Client: The target is a 2OG-Fe(II) oxygenase from Sphingomonas: MTGPLKRIPPYRVYRDFLPAGERAALLEWAIANEALFGAAGLGRAQKVDLTMRNSLNVRAKVAQPWRRVLRERFMAMLPEWTAAFGMAAFEVSVIEFDMIAYNDGAYYRRHSDLGPRNRHGGDPSLPGLPGDRLITAVYYFHNEPKGFEGGDLRLYPIARPGPRKAEAFADIPPEQNSLAVFPSWAPHEVLPVRCASGAFGDSRFAVNCWIRRARETPV

The starting nanobody, numbered sequentially, is: QVQLVESGGGLVQAGGSLRLSCAASGSGTYFLYMGWYRQAPGKQRELVAVINRNGRTEYADSVEGRSTISSDNAKNTVYLQLSSLKPEDTAVYYCNALLMDIGNPSDYEDYWGQGTQVTVSS

Consultant: Every structure and outcome here is a computed prediction of the interface, not a measurement.

Client: Would L32A, Y33F and N52D strengthen the binder's grip? Leu32 touches target Gly105, Tyr107 and Pro192. Tyr33 touches target Thr51 and Tyr107 and hydrogen-bonds to Arg109, while Asn52 hydrogen-bonds to target Asn54.

Consultant: No, the predicted grip is far weaker, and no reliable binding mode emerges. Shrinking Leu32, removing a hydroxyl or adding a charge could each be responsible.

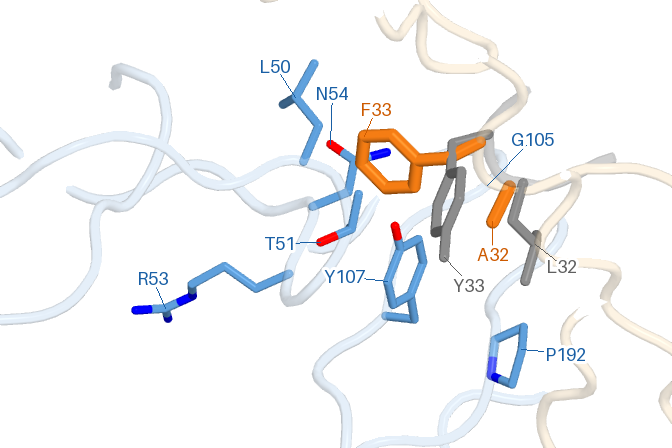
Y33F and L32A overlaid on the earlier pose near target Tyr107 and Pro192, with old side chains gray, new ones orange and target residues blue. In every panel, a dashed line is a polar contact in that particular model; the text counts only contacts that most of the models share.

Client: Should N52T and S106A go into affinity maturation? Asn52 in CDR2 bonds to target Asn54, and Ser106 in CDR3 grazes target Arg154 and Leu191.

Consultant: Yes, they are predicted to boost binding, and both stay. Thr52 rests against target Leu50 and Asn54, while Ala106 remains peripheral. Binder Pro105 reaches target Gly150, though binder Asn54 loses its bond to target Asp104's backbone. Threonine may offer a useful mix of small size, methyl and hydroxyl.

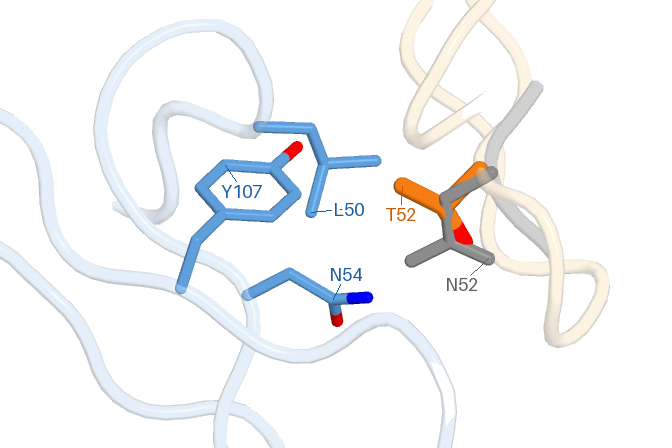
N52T beside target Leu50, Asn54 and Tyr107.

Client: Are L32W and A106Y likely to hurt? Leu32 lies against target Gly105, Tyr107 and Pro192, and Ala106 skims target Arg154 and Leu191.

Consultant: Yes, they likely hurt badly, as the mutant has no dependable predicted pose. Either large ring may crowd the interface.

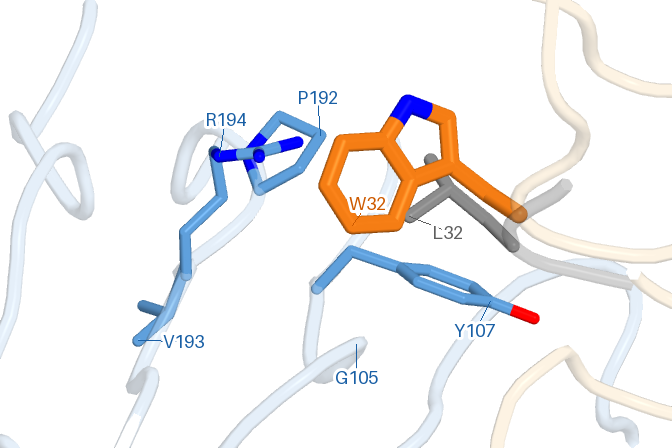
L32W beside target Gly105, Tyr107 and Pro192.

Client: Are E58K and Y108D an upgrade over the best design so far? Glu58 touches target Leu50 and bonds to its backbone, near the like-charged Asp49. Tyr108 hydrogen-bonds to target Glu189 and touches Pro192.

Consultant: No, they are a steep predicted downgrade, with no trustworthy placement. Aspartate at 108 removes a ring and could repel target Glu189, though Lys58 may contribute.

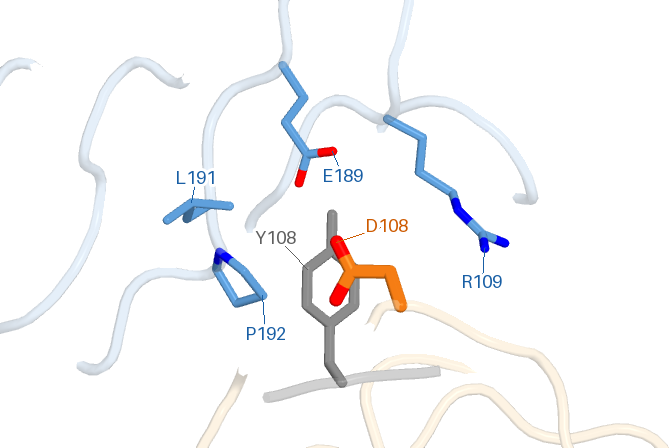
Y108D overlaid on the earlier pose, near target Glu189 and Pro192.

Client: What is the expected effect of V50I and D101N? Val50 touches target Leu50, and Asp101 has no consistent partner.

Consultant: They are expected to enhance binding, and both carry forward. Ile50 keeps the contact, and Asn101 still has none. Binder Tyr30 now leans on target Asp104, and binder Tyr33 on target Leu50. The extra carbon may improve the hydrophobic fit, though removing a charge could also help.

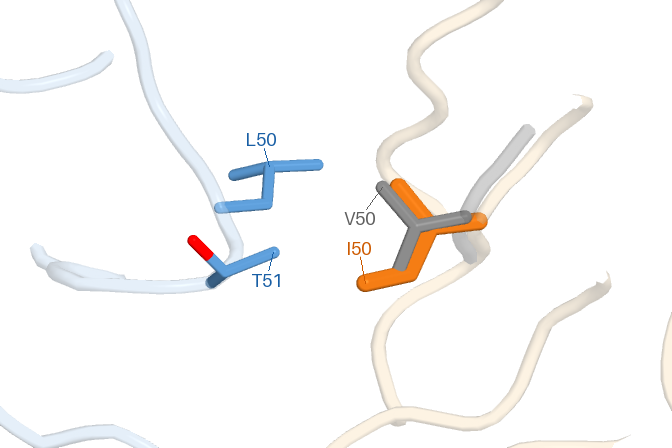
V50I beside target Leu50 and Thr51.

Client: Would Y33D and I102V tighten the grip? Tyr33 touches target Leu50, Thr51 and Tyr107 and bonds to Arg109. Ile102 touches target Arg194.

Consultant: No, the modelled grip weakens sharply. Asp33 only hydrogen-bonds to target Tyr107, Val102 hardly reaches target Arg194, and the bond between the two chains' Asn54 residues disappears. Partly burying a charge at 33 may be costly.

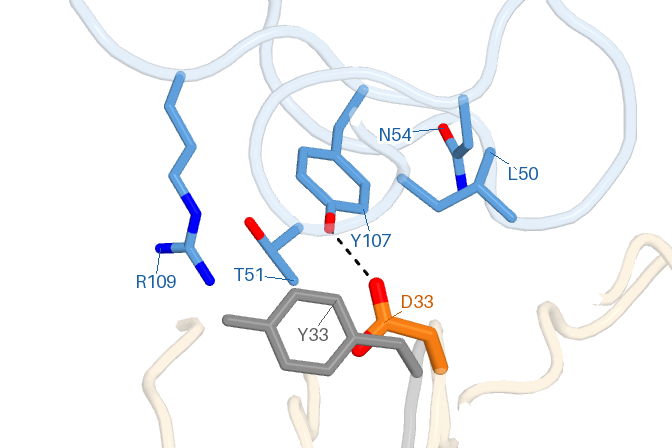
Y33D near target Leu50, Thr51, Tyr107 and Arg109.

Client: Should L32T, L98Y and P105A go forward? Leu32 meets target Gly105, Tyr107 and Pro192, Leu98 meets target Arg109, and Pro105 meets target Gly150.

Consultant: No, they are predicted to undermine binding severely. Tyr98 adds contacts, including a hydrogen bond to target Glu189, but Thr32 loses target Gly105 and Ala105 loses target Gly150. Binder Tyr30 and Tyr33 also shed contacts, suggesting that CDR1 sits less well.

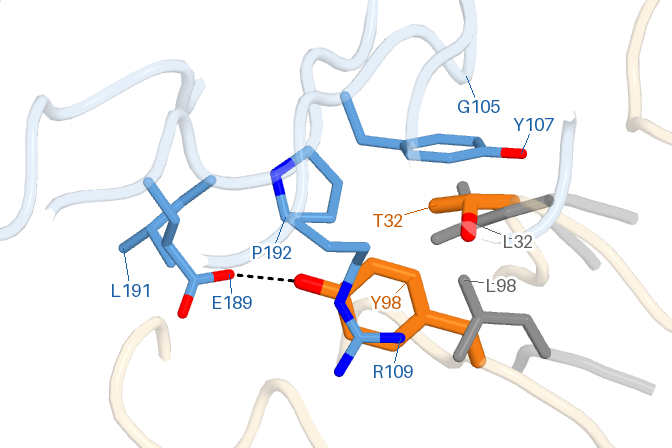
L32T and L98Y near target Tyr107, Arg109, Glu189 and Pro192.

Client: Is Y33N likely to hurt? Tyr33 contacts target Leu50, Thr51 and Tyr107 and bonds to Arg109.

Consultant: No, it should help, according to the prediction, and it is kept. Asn33 hydrogen-bonds to target Tyr107, while binder Ile50 gains target Thr51 and binder Leu98 gains target Tyr107. A small, neutral amide may let its neighbours settle closer without aspartate's cost of burying a charge.

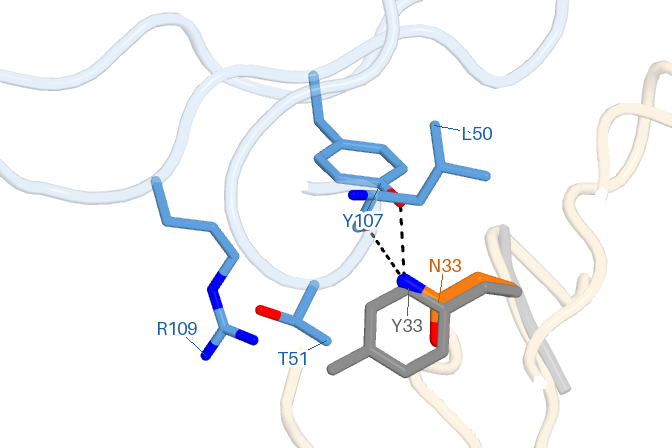
Y33N near target Leu50, Thr51, Tyr107 and Arg109.

Client: Do I50W and T52V improve on the best design so far? Ile50 touches target Leu50 and Thr51, and Thr52 touches target Leu50 and Asn54.

Consultant: No, they are a large predicted step down. Trp50 loses target Leu50, and Val52 keeps threonine's contacts. Hydrogen bonds from binder Asn54 and Glu58 vanish, perhaps because the ring displaces CDR2 or the hydroxyl at 52 matters.

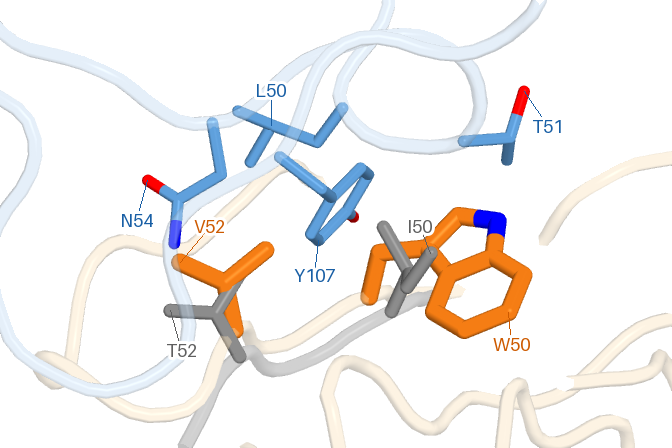
T52V and I50W near target Leu50, Thr51 and Asn54.

Client: What should I expect from N33P and Y108D? Asn33 bonds to target Tyr107. Tyr108 bonds to target Glu189 and rests against it and Pro192.

Consultant: They are expected to diminish binding greatly. Pro33 touches target Tyr107 and Asp108 touches target Pro192, but both hydrogen bonds are gone. Proline cannot donate one, and aspartate is probably a poor neighbour for glutamate.

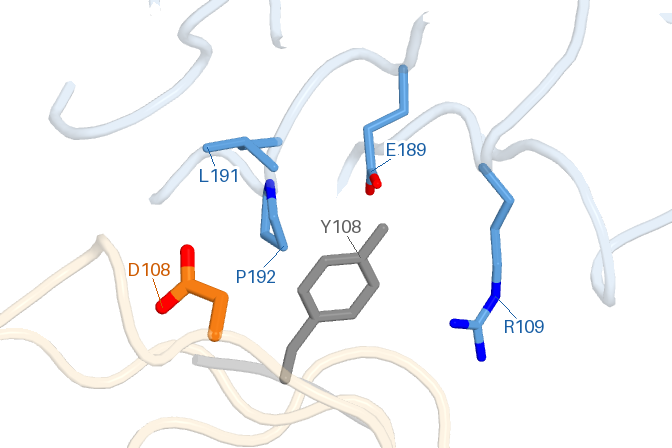
Y108D near target Glu189, Leu191 and Pro192.

Client: Would T57I, E58R and E109G strengthen the grip? Thr57 brushes target Leu50. Glu58 touches that leucine and bonds to its backbone, close to target Asp49. Glu109 has no steady partner.

Consultant: Yes, predicted binding strengthens, and all three stay. Arg58 keeps the Leu50 contact without the bond, Ile57 and Gly109 make no new contacts, and binder Ile102 meets target Arg194. Relieving repulsion from target Asp49 is a plausible cause, which would point to Y108D in the earlier E58K mutant.

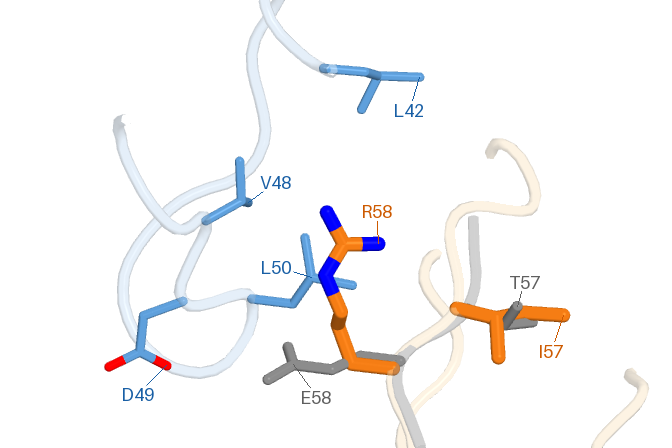
E58R and T57I near target Val48, Asp49 and Leu50.

Client: Do T52I and A106V belong in affinity maturation? Thr52 touches target Leu50 and Asn54, and Ala106 grazes target Arg154 and Leu191.

Consultant: No, they seem to undermine modelled binding heavily. Ile52 keeps those contacts and Val106 settles against target Leu191, but binder Asn33, Asn54 and Arg56 each lose a hydrogen bond. A larger, nonpolar residue at 52 may disturb that network.

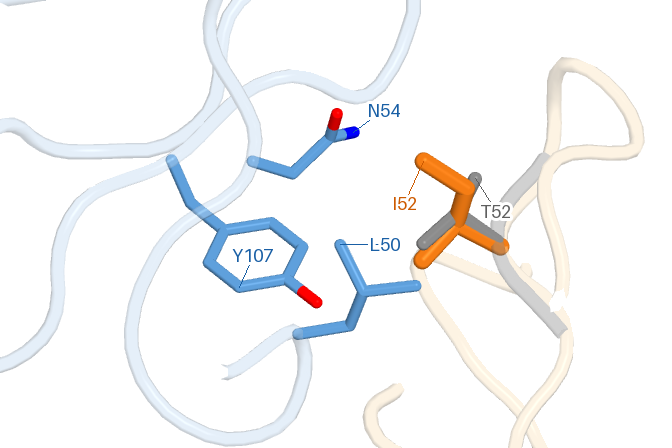
T52I beside target Leu50, Asn54 and Tyr107.

Client: Will L98I and A106D harm the interaction? Leu98 lies against target Tyr107 and Arg109, and Ala106 only just reaches target Arg154 and Leu191.

Consultant: Yes, the predicted harm is large. Ile98 loses target Arg109, perhaps because it branches nearer the backbone. Asp106 forms a salt bridge with target Arg154 but also approaches target Asp171, which may offset the gain.

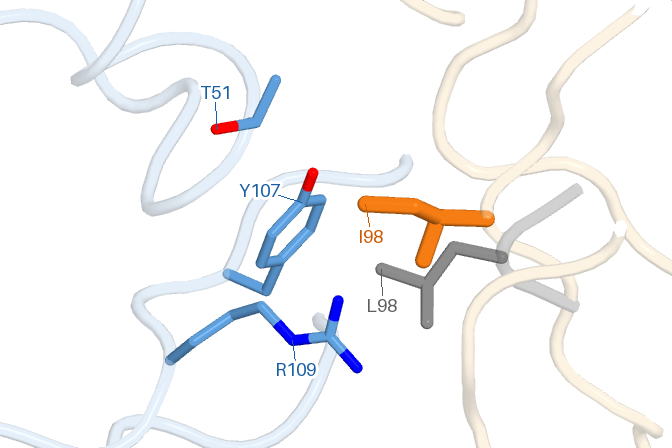
L98I near target Thr51, Tyr107 and Arg109.

Client: Is reverting with I50V and T52N an upgrade? Ile50 contacts target Leu50 and Thr51, and Thr52 contacts target Leu50 and Asn54.

Consultant: No, it is a major predicted downgrade. Val50 only skims target Thr51, and Asn52 touches only target Asn54. Both lose target Leu50, suggesting that covering this leucine matters.

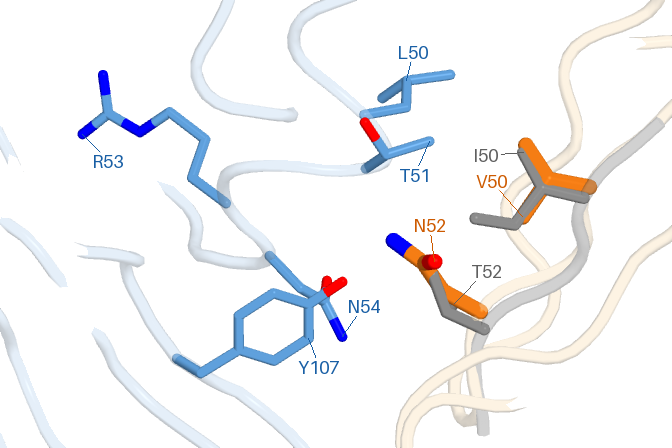
T52N and I50V near target Leu50, Thr51 and Asn54.

Client: What is the expected effect of P105F and D110K? Pro105 touches target Gly150, and Asp110 forms a salt bridge with target Arg109.

Consultant: They are expected to diminish binding. Phe105 spreads over target Glu149, Gly150 and Arg194, but binder Met100 loses that arginine. Lys110 gives up the salt bridge and brings a like charge toward target Arg109, probably outweighing the added contacts.

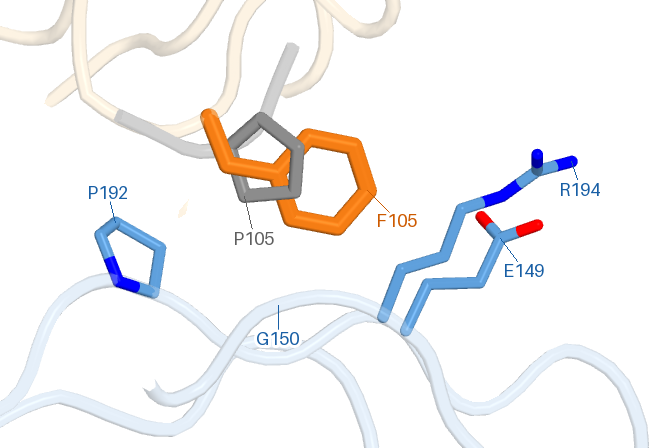
P105F near target Glu149, Gly150 and Arg194.

Client: Would N33D and N54L give a firmer grip? Asn33 bonds to target Tyr107 and the Leu50 backbone, and binder Asn54 bonds to target Asn54.

Consultant: No, the predicted grip is much weaker. Asp33 keeps the Tyr107 bond but loses the backbone one, perhaps because it lacks an amide donor. Leu54 trades its hydrogen bond for contact with target Asn103 and Asp104, polar partners that probably suit it poorly.

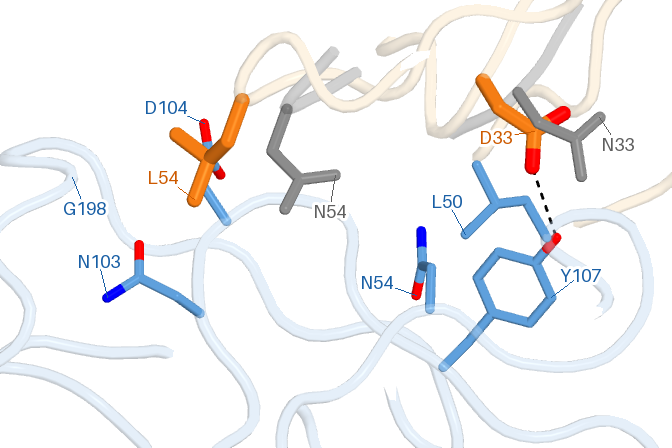
N33D and N54L near target Leu50, Asn54, Asp104 and Tyr107.

Client: Which design comes out best overall?

Consultant: The one carrying Y33N, V50I, N52T, T57I, E58R, D101N, S106A and E109G. It is predicted to bind far better than the start, with a confidently modelled interface: QVQLVESGGGLVQAGGSLRLSCAASGSGTYFLNMGWYRQAPGKQRELVAIITRNGRIRYADSVEGRSTISSDNAKNTVYLQLSSLKPEDTAVYYCNALLMNIGNPADYGDYWGQGTQVTVSS

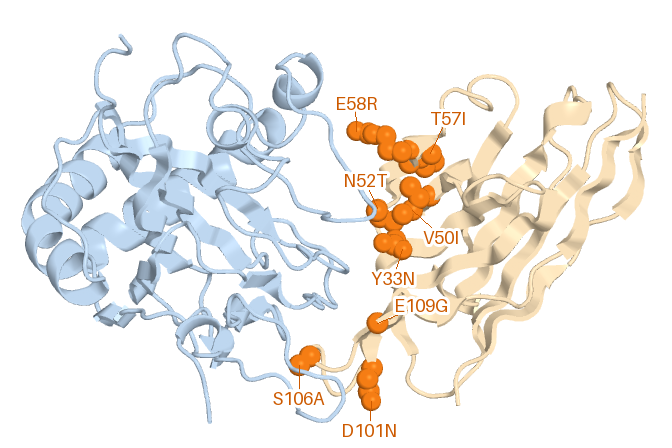
The whole final complex, with the target pale blue, the binder pale orange and the changed side chains as orange spheres.

Client: What does this target want from a binder?

Consultant: The predictions favor compact side chains, binder Ile50 and Thr52, against target Leu50, with Arg58 in place of an acid near target Asp49. Around target Tyr107 they favor leucines at binder 32 and 98 and a small, neutral amide at 33. Binder Tyr108, Met100 and Ile102 cover the stretch holding target Glu189, Pro192 and Arg194.

The favored polar pairings are binder Tyr30 and Arg53 with target Asp104, binder Asn54 and Arg56 with target Asn54, and binder Asp110 with target Arg109.

The predictions argue against aspartate at binder 33 or 108, tryptophan at 32 or 50, purely nonpolar residues at 52 or 54, and lysine at 110. Only Y33N appears alone, so the other preferences are inferred from combined substitutions.